Reshaping a nanobody against an acyl carrier protein

The target is an acyl carrier protein from Actinomycetes, or possibly one domain of it: MSTDTIEAVRGVVAQHAALERDPATLAPDDDLFDAGMTSHRSVNLMMALEEELDVEFPDSALTRETFTSLRSIATAVDQVRG

The starting binder is a nanobody of 126 residues: QVQLVESGGGSVQAGGSLRLSCAASGNTSSVITMGWFRQAPGKEREGVAALILQAGRAYYADSVKGRFTVSLDNAKNTVYLQMNSLKPEDTALYYCAAAEGMYGNLTSNPEQYDYWGQGTQVTVSA

Predicted starting complex, target first:
């Protein structure tokens, strides 16, 4: 998993997730649900990530665990890319 | 609290089509996913199709891909299952289910669904 992927995810979160906290202040392992993530926001973020990063998440990746942090999202992105 | 009512089941010959409906009522704004499951006599309940409502994203069991289509009518809070090219193996009691969370593996994990309908029978004769 690359730092570039985490920063790409941070950018999408800043534009699309509507969190209560500025994503620039989030450490990679900070809990996004503490920062205002919800199931509905996770679905919106999923769609934005797929469009912006040109990936398609499998059903198995669409879990609360995946959307818990910038790092966990980036891990899922890298797993889909190969 | 969400209530689900299925309709549209019946008997058809192999190769035929049916459309099932699942009308949702109550606190439907909390629902993230709706799914269809089926259970034949003596078998475990199995997932058939699921829809993430907000994304319009559908998932299908391998056994029904290309034959079944799930869709949503937002105005009526109703999910449909269009079943084409029906086979005798599709004979089962079909259940609608709804989940308030996003838990993954939407067609293989019935424990993740919070609400269930009573079921509607589909019988496909040879």
């Amino acid at each position: 998993m690359s730092t570039d992927t985490i920063e790409a995810v941070r950018g999408v979160v800043a534009q699309h997730a509507a969190l209560e906290r500025d994503p620039a202040t989030l450490a990679p392992d900070d809990d996004l649900f503490d920062a205002g993530m919800t199931s509905h926001r996770s679905v919106n973020l999923m769609m934005a990530l797929e469009e912006e990063l040109d990936v398609e998440f499998p059903d198995s990746a669409l879990t609360r665990e995946t959307f818990t942090s910038l790092r966990s999202i980036a891990t899922a992105v890298d797993q889909v890319r190969g | 609290q969400v209530q689900l009512v299925e309709s549209g089941g019946g008997s058809v010959q192999a190769g035929g089509s049916l459309r099932l409906s699942c009308a949702a009522s109550g606190n439907t704004s909390s629902v993230i996913t709706m799914g269809w499951f089926r259970q034949a006599p003596g078998k475990e309940r199995e997932g058939v199709a699921a829809l993430i409502l907000q994304a319009g994203r559908a998932y299908y069991a391998d056994s029904v891909k290309g034959r079944f289509t799930v869709s949503l009518d937002n105005a009526k809070n109703t999910v449909y299952l269009q079943m084409n090219s029906l086979k005798p193996e599709d004979t089962a009691l079909y259940y609608c289910a709804a989940a308030e969370g996003m838990y993954g593996n939407l067609t293989s994990n019935p424990e993740q669904y919070d609400y269930w309908g009573q079921g509607t029978q589909v019988t496909v004769s040879a």

The site on the target takes in Ser39, His40, Ser42, Val43, Asn44, Met46, Met47, Glu50, Asp59, Ser60, Arg64 and Phe67 in helices, and Glu56, Phe57, Pro58, Leu62 and Thr63 in loops. Both chains are numbered sequentially, not by an antibody scheme.

Every structure and binding outcome here comes from computation, not experiment. Each candidate makes replacements in the working design, the best binder so far, and is judged against it.

What happens with M102P and N105R, both in CDR3?

The pair is expected to hurt badly. In the starting design, Met102 lies against the target's Ser42, Val43, Leu62 and Phe67 and forms a backbone hydrogen bond with its Arg64, while the binder's Asn105 meets the target's Asp59 and Ser60. The candidate has no reliable modelled pose. Proline lacks both methionine's reach and a backbone NH, which may matter, but arginine could share the blame.

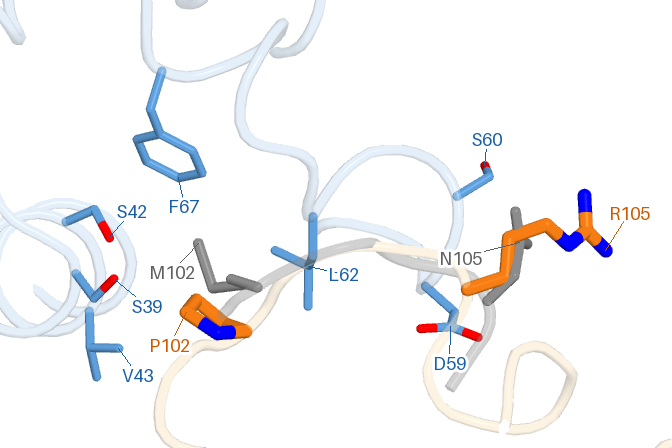
M102P and N105R near the target's Val43, Asp59, Leu62 and Phe67, with old side chains gray, new ones orange and target residues blue. Only one of the repeated predictions is pictured each time, with dashes for its possible hydrogen bonds; the discussion ignores those that don't recur across predictions.

How do R57G in CDR2 and G104Y in CDR3 fare?

They are expected to hurt severely, and again no placement can be trusted. The binder's Arg57 forms a salt bridge with the target's Glu50, which glycine cannot keep. The binder's Gly104 bonds backbone to backbone with the target's Leu62, a close approach that may leave no room for a tyrosine ring.

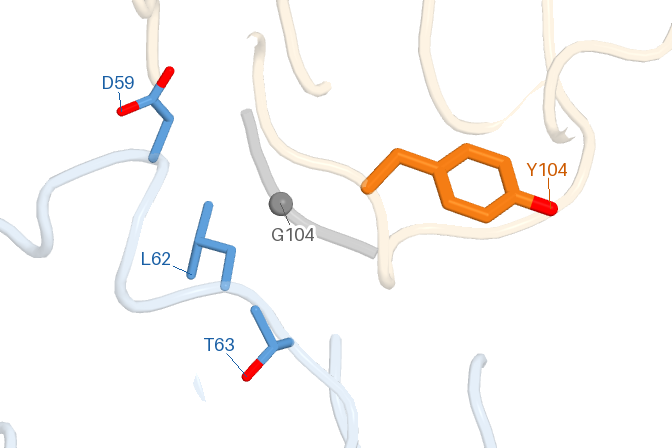
G104Y beside the target's Asp59, Leu62 and Thr63.

What about Y59W in CDR2 with L106F in CDR3?

These replacements are expected to hurt. The binder's Tyr59 and Leu106 both rest against the target's Asp59, and Leu106 adds a backbone hydrogen bond, whereas the larger rings only graze it. The binder's Asn105 also loses its hold, although its Arg57 gains a bond to the target's Phe57 backbone. Extra bulk seems a poor match for this acidic spot.

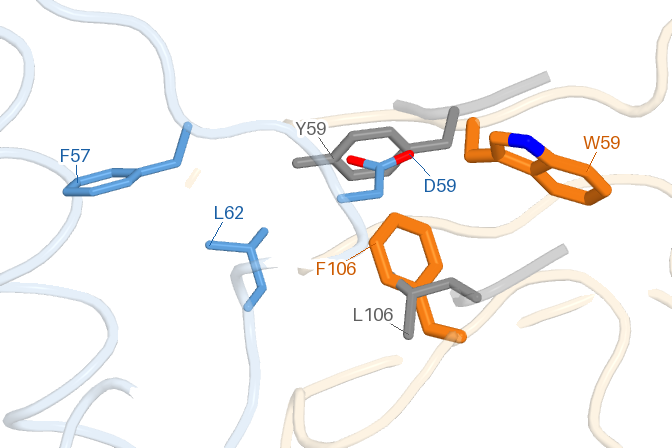
Y59W and L106F with the target's Phe57, Asp59 and Leu62.

Where do E100T and M102V, in CDR3, lead?

This candidate is expected to hurt as well. Binder position 100 merely brushes the target's Ser39 either way. Val102, however, keeps only the target's Leu62 among methionine's partners and loses the backbone bond to its Arg64. A short, branched side chain probably cannot span this mostly hydrophobic patch.

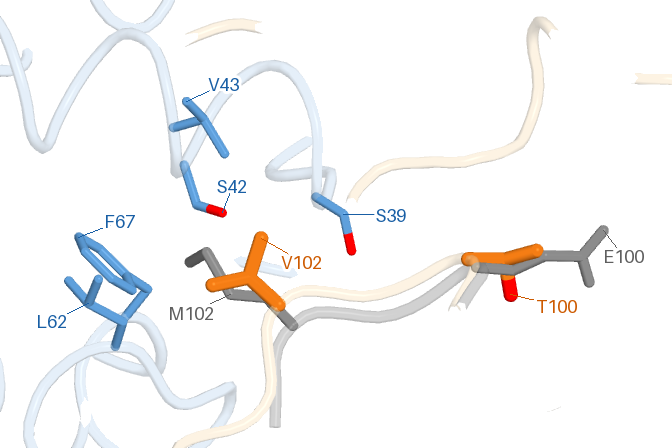
M102V and E100T with the target's Ser39, Ser42, Val43, Leu62 and Phe67.

What comes of Q54N and R57S in CDR2?

Together they are expected to hurt greatly, leaving the pose uncertain. The binder's Gln54 hydrogen-bonds to the target's His40 and Asn44 and leans on its Val43. Asparagine offers the same amide on a shorter arm that may fall short, while serine gives up the charge that pairs with the target's Glu50. The starting design remains the working design.

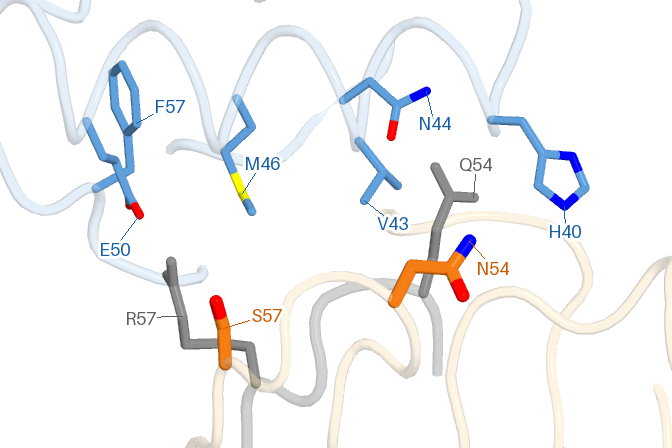
Q54N and R57S with the target's His40, Val43, Asn44 and Glu50.

How does the binder take S29F in CDR1 and G101I in CDR3?

The combination is expected to help. Phe29 keeps serine's backbone hydrogen bond to the target's His40 and adds packing against it. Ile101 only skims the target's Ser39, as glycine does, and its Arg64. The binder also gains contacts from Ile52 to the target's Leu62, Arg57 to its Phe57 and Glu100 to its Ser39, while binder residues 105 and 106 lose backbone bonds to its Asp59. The credit cannot be divided, and both replacements enter the working design.

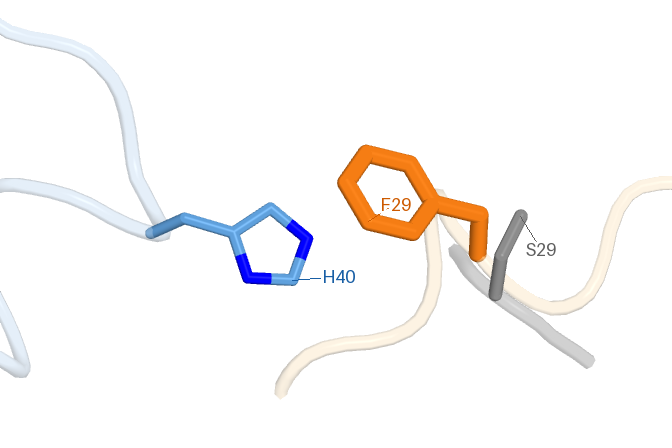
S29F next to the target's His40.

What follows from F29W in CDR1 and Y59S in CDR2?

They are expected to help, and both are carried forward. Trp29 retains the backbone bond to the target's His40 without the packing. Ser59 still touches the target's Asp59 but gives up tyrosine's contact with its Leu62. The binder's Arg57 now forms a salt bridge with the target's Asp59, perhaps because serine makes room, and the binder's Tyr103 and Asn105 settle against the target's Thr63 and Ser60, respectively.

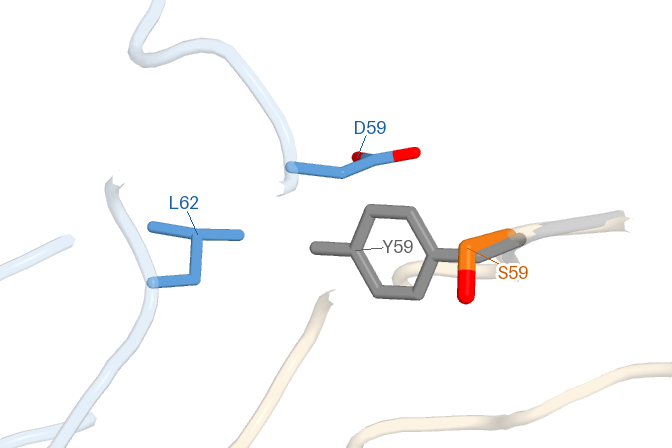
Y59S beside the target's Asp59 and Leu62.

And W29T in CDR1 with N105D in CDR3?

This pairing is expected to help, so it joins the working design. Thr29 makes the same backbone bond to the target's His40, suggesting that no ring is needed there. Asp105 stays against the target's Ser60 and adds a backbone-to-backbone bond with its Asp59, which also gains a hydrogen bond from the binder's Ser59. These contacts do not reveal what role, if any, the new negative charge plays.

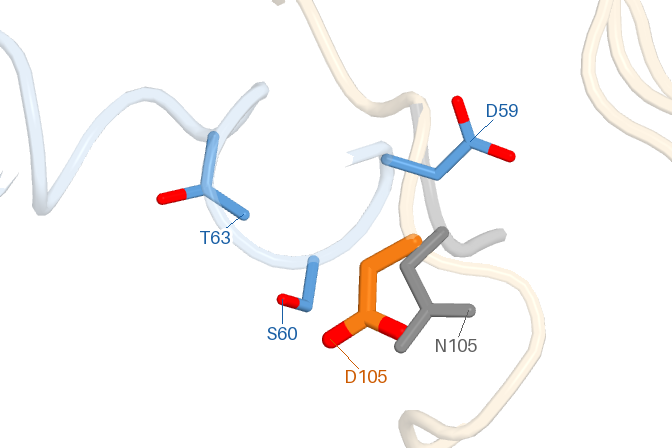
N105D with the target's Asp59, Ser60 and Thr63.

What is the effect of T29F in CDR1 and M102L in CDR3?

The change is expected to hurt. Phe29 preserves the backbone bond to the target's His40. Leu102 keeps most of methionine's contacts, which now include the target's Met46, but trades its Ser42 for its Thr63. Branched leucine may fit less snugly than flexible methionine, though the contacts change too little to settle the cause.

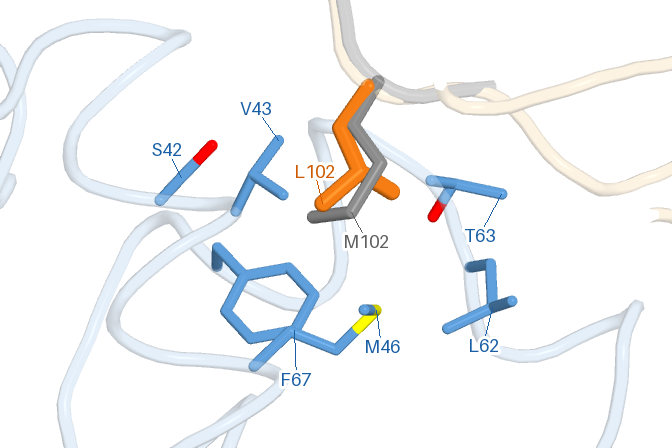
M102L among the target's Ser42, Val43, Met46, Leu62, Thr63 and Phe67.

How do V31I in CDR1 and Y103P in CDR3 compare?

They are expected to make little difference, and neither is kept. The binder's Val31 has no consistent partner, and isoleucine only grazes the target's His40. Pro103 abandons tyrosine's packing on the target's Thr63 and just brushes its Leu62. Binder residues Ile52, Ser59 and Ile101 lose some packing too, so these contacts appear dispensable here.

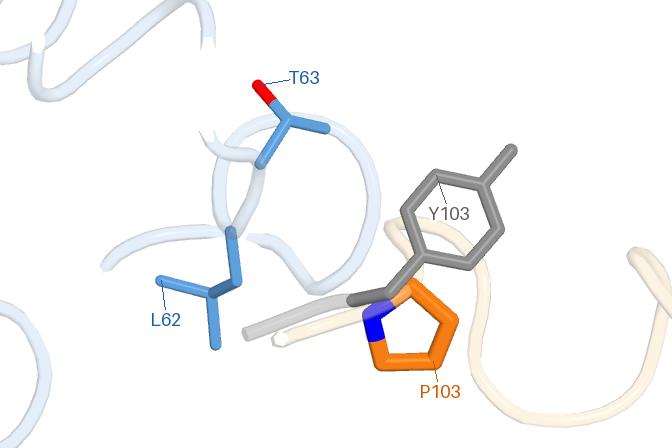
Y103P near the target's Leu62 and Thr63.

What if S59Y in CDR2 accompanies M102L in CDR3?

This is expected to hurt a great deal. Tyr59 touches the target's Asp59 without serine's hydrogen bond, and the binder's Arg57 loses its salt bridge to that aspartate. Leu102 leaves the hydrophobic patch, making only a backbone bond to the target's Ser39. Since leucine stays in the patch in the earlier candidate, the two replacements may aggravate each other.

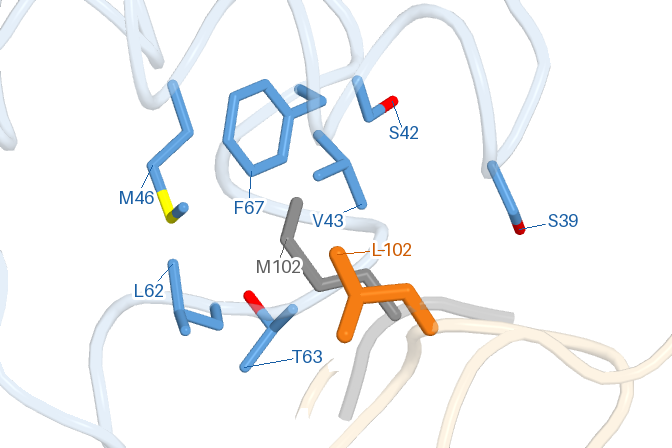
M102L with the target's Ser39, Val43, Met46, Leu62 and Phe67.

And if S59Y comes with V31I instead?

That too is expected to hurt heavily. Binder residue 31 stays clear of the target. Tyr59 packs against the target's Asp59 and Leu62, but serine's hydrogen bond and the binder's Arg57 bridge to that aspartate vanish again, and the binder's Asp105 leaves the target's Ser60. V31I appears in a neutral candidate, so tyrosine is the likelier cause, apparently disrupting the polar network.

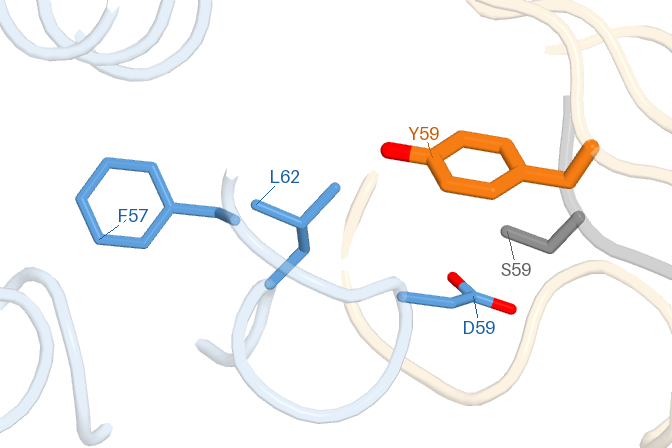
S59Y beside the target's Phe57, Asp59 and Leu62.

What do T29I in CDR1 and I52L in CDR2 do?

They are expected to hurt sharply. Ile29 keeps the backbone bond to the target's His40. Ile52 touches the target's Val43 and Leu62, whereas leucine reaches only the valine, and the binder's Met102 slips off the target's Met46. Isoleucine's shape may support the hydrophobic cluster, but the lost Leu62 contact cannot be the whole explanation, since the neutral Y103P candidate loses it too.

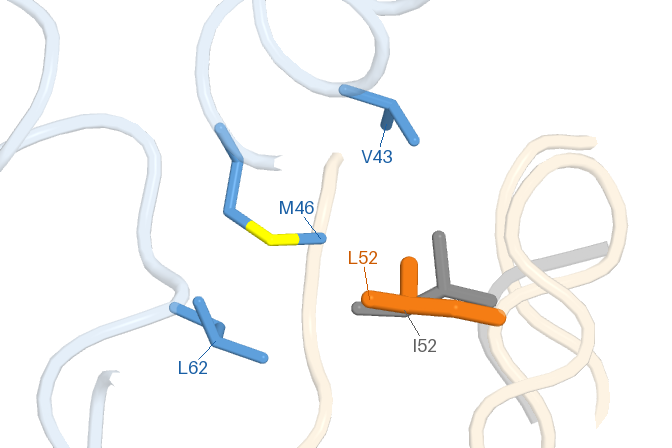
I52L with the target's Val43, Met46 and Leu62.

What results from Y103P with Q112K, both in CDR3?

The pair is expected to leave binding about the same, and the working design stands. Neither glutamine nor lysine at binder position 112 holds on to the target. Pro103 again exchanges packing on the target's Thr63 for a faint touch on its Leu62, reinforcing the inference that the tyrosine contributes little.

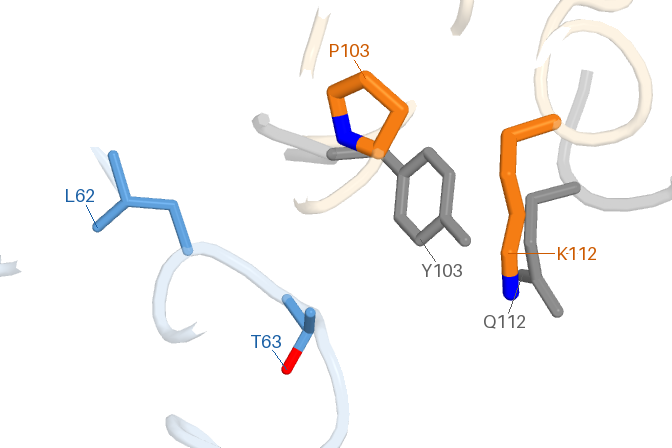
Y103P and Q112K, with the target's Leu62 and Thr63.

How about Q54L in CDR2 and M102F in CDR3?

These are expected to hurt substantially. Leu54 still packs against the target's His40 and Val43 but cannot make glutamine's hydrogen bonds to its His40 and Asn44. Phe102 covers much of the patch, yet loses the target's Met46 and the backbone bond to its Arg64. The binder's Thr29 also loses its hydrogen bond. Hydrophobic contact seems unable to make up for these polar links.

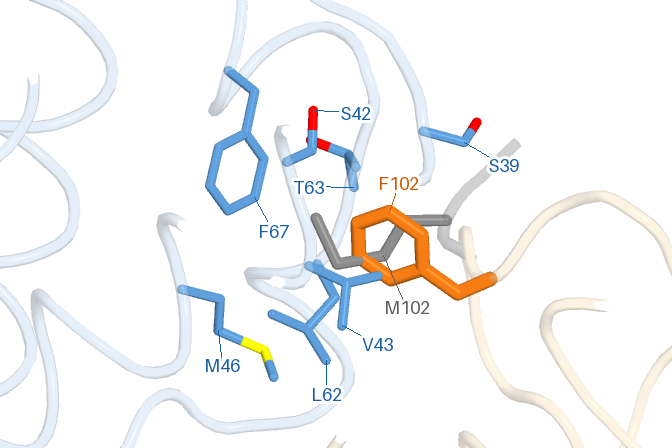
M102F among the target's Ser42, Val43, Met46, Leu62 and Phe67.

What happens with I52V in CDR2 and D105G in CDR3?

Trimming both side chains is expected to hurt badly. Val52 keeps the target's Val43 but not its Leu62, and the binder's Met102 again loses the target's Met46. Gly105 hardly meets the target's Asp59, giving up aspartate's backbone bond to it and the packing on the target's Ser60. Glycine may loosen the loop, though either replacement could be responsible.

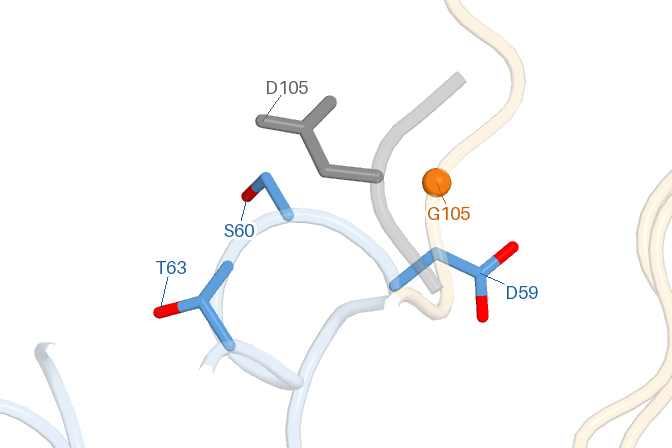
D105G near the target's Asp59, Ser60 and Thr63.

How do I52P and S59G, in CDR2, turn out?

They are expected to hurt severely, with no dependable pose. Proline may distort the backbone where the binder's Ile52 meets the target's Val43 and Leu62, and glycine lacks the hydroxyl that serine can offer the target's Asp59.

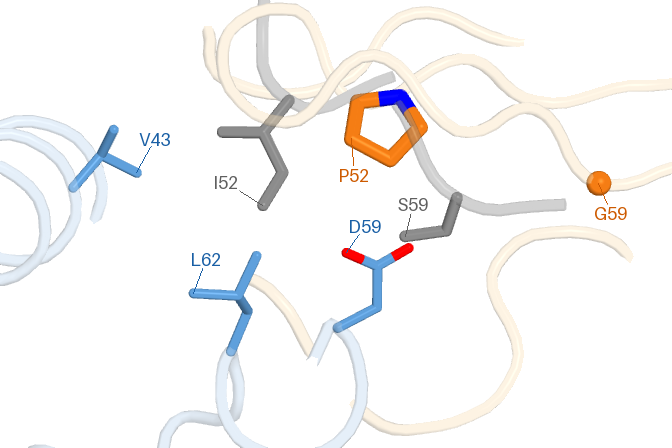
I52P and S59G with the target's Val43, Asp59 and Leu62.

Which design comes out best?

It is the one reached with W29T and N105D, which differs from the start by S29T, Y59S, G101I and N105D. It is predicted to bind far better than the starting design, with a confidently modelled interface.

Its sequence is: QVQLVESGGGSVQAGGSLRLSCAASGNTTSVITMGWFRQAPGKEREGVAALILQAGRASYADSVKGRFTVSLDNAKNTVYLQMNSLKPEDTALYYCAAAEIMYGDLTSNPEQYDYWGQGTQVTVSA

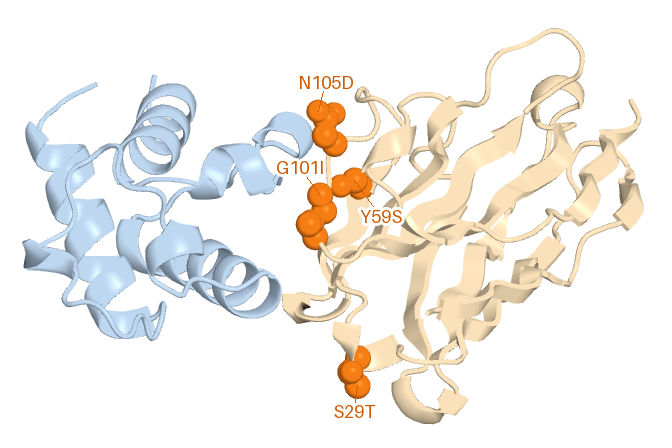
The final complex, with the target pale blue, the binder pale orange and side chains that differ from the start as orange spheres.

What does this target want from a binder?

Although replacements come in pairs, leaving individual effects uncertain, the predictions favor a hydrophobic center flanked by hydrogen bonds. At the center, they favor flexible methionine at binder position 102, against the target's Val43, Met46, Leu62 and Phe67, with isoleucine at binder position 52 alongside.

On one flank, they favor the binder's Gln54, whose amide reaches the target's His40 and Asn44. On the other, they favor the binder's Arg57 bridging the target's Glu50 and Asp59, a small hydroxyl-bearing Ser59 beside it, and the binder's Gly104 and Asp105 bonding to the target's backbone. Binder position 29 works mainly through its backbone, while 31, 103 and 112 appear tolerant.

The predictions argue against reshaping binder residues 52 or 102, putting bulky rings at 59, 104 or 106, and removing the polar reach of 54 or the charge of 57.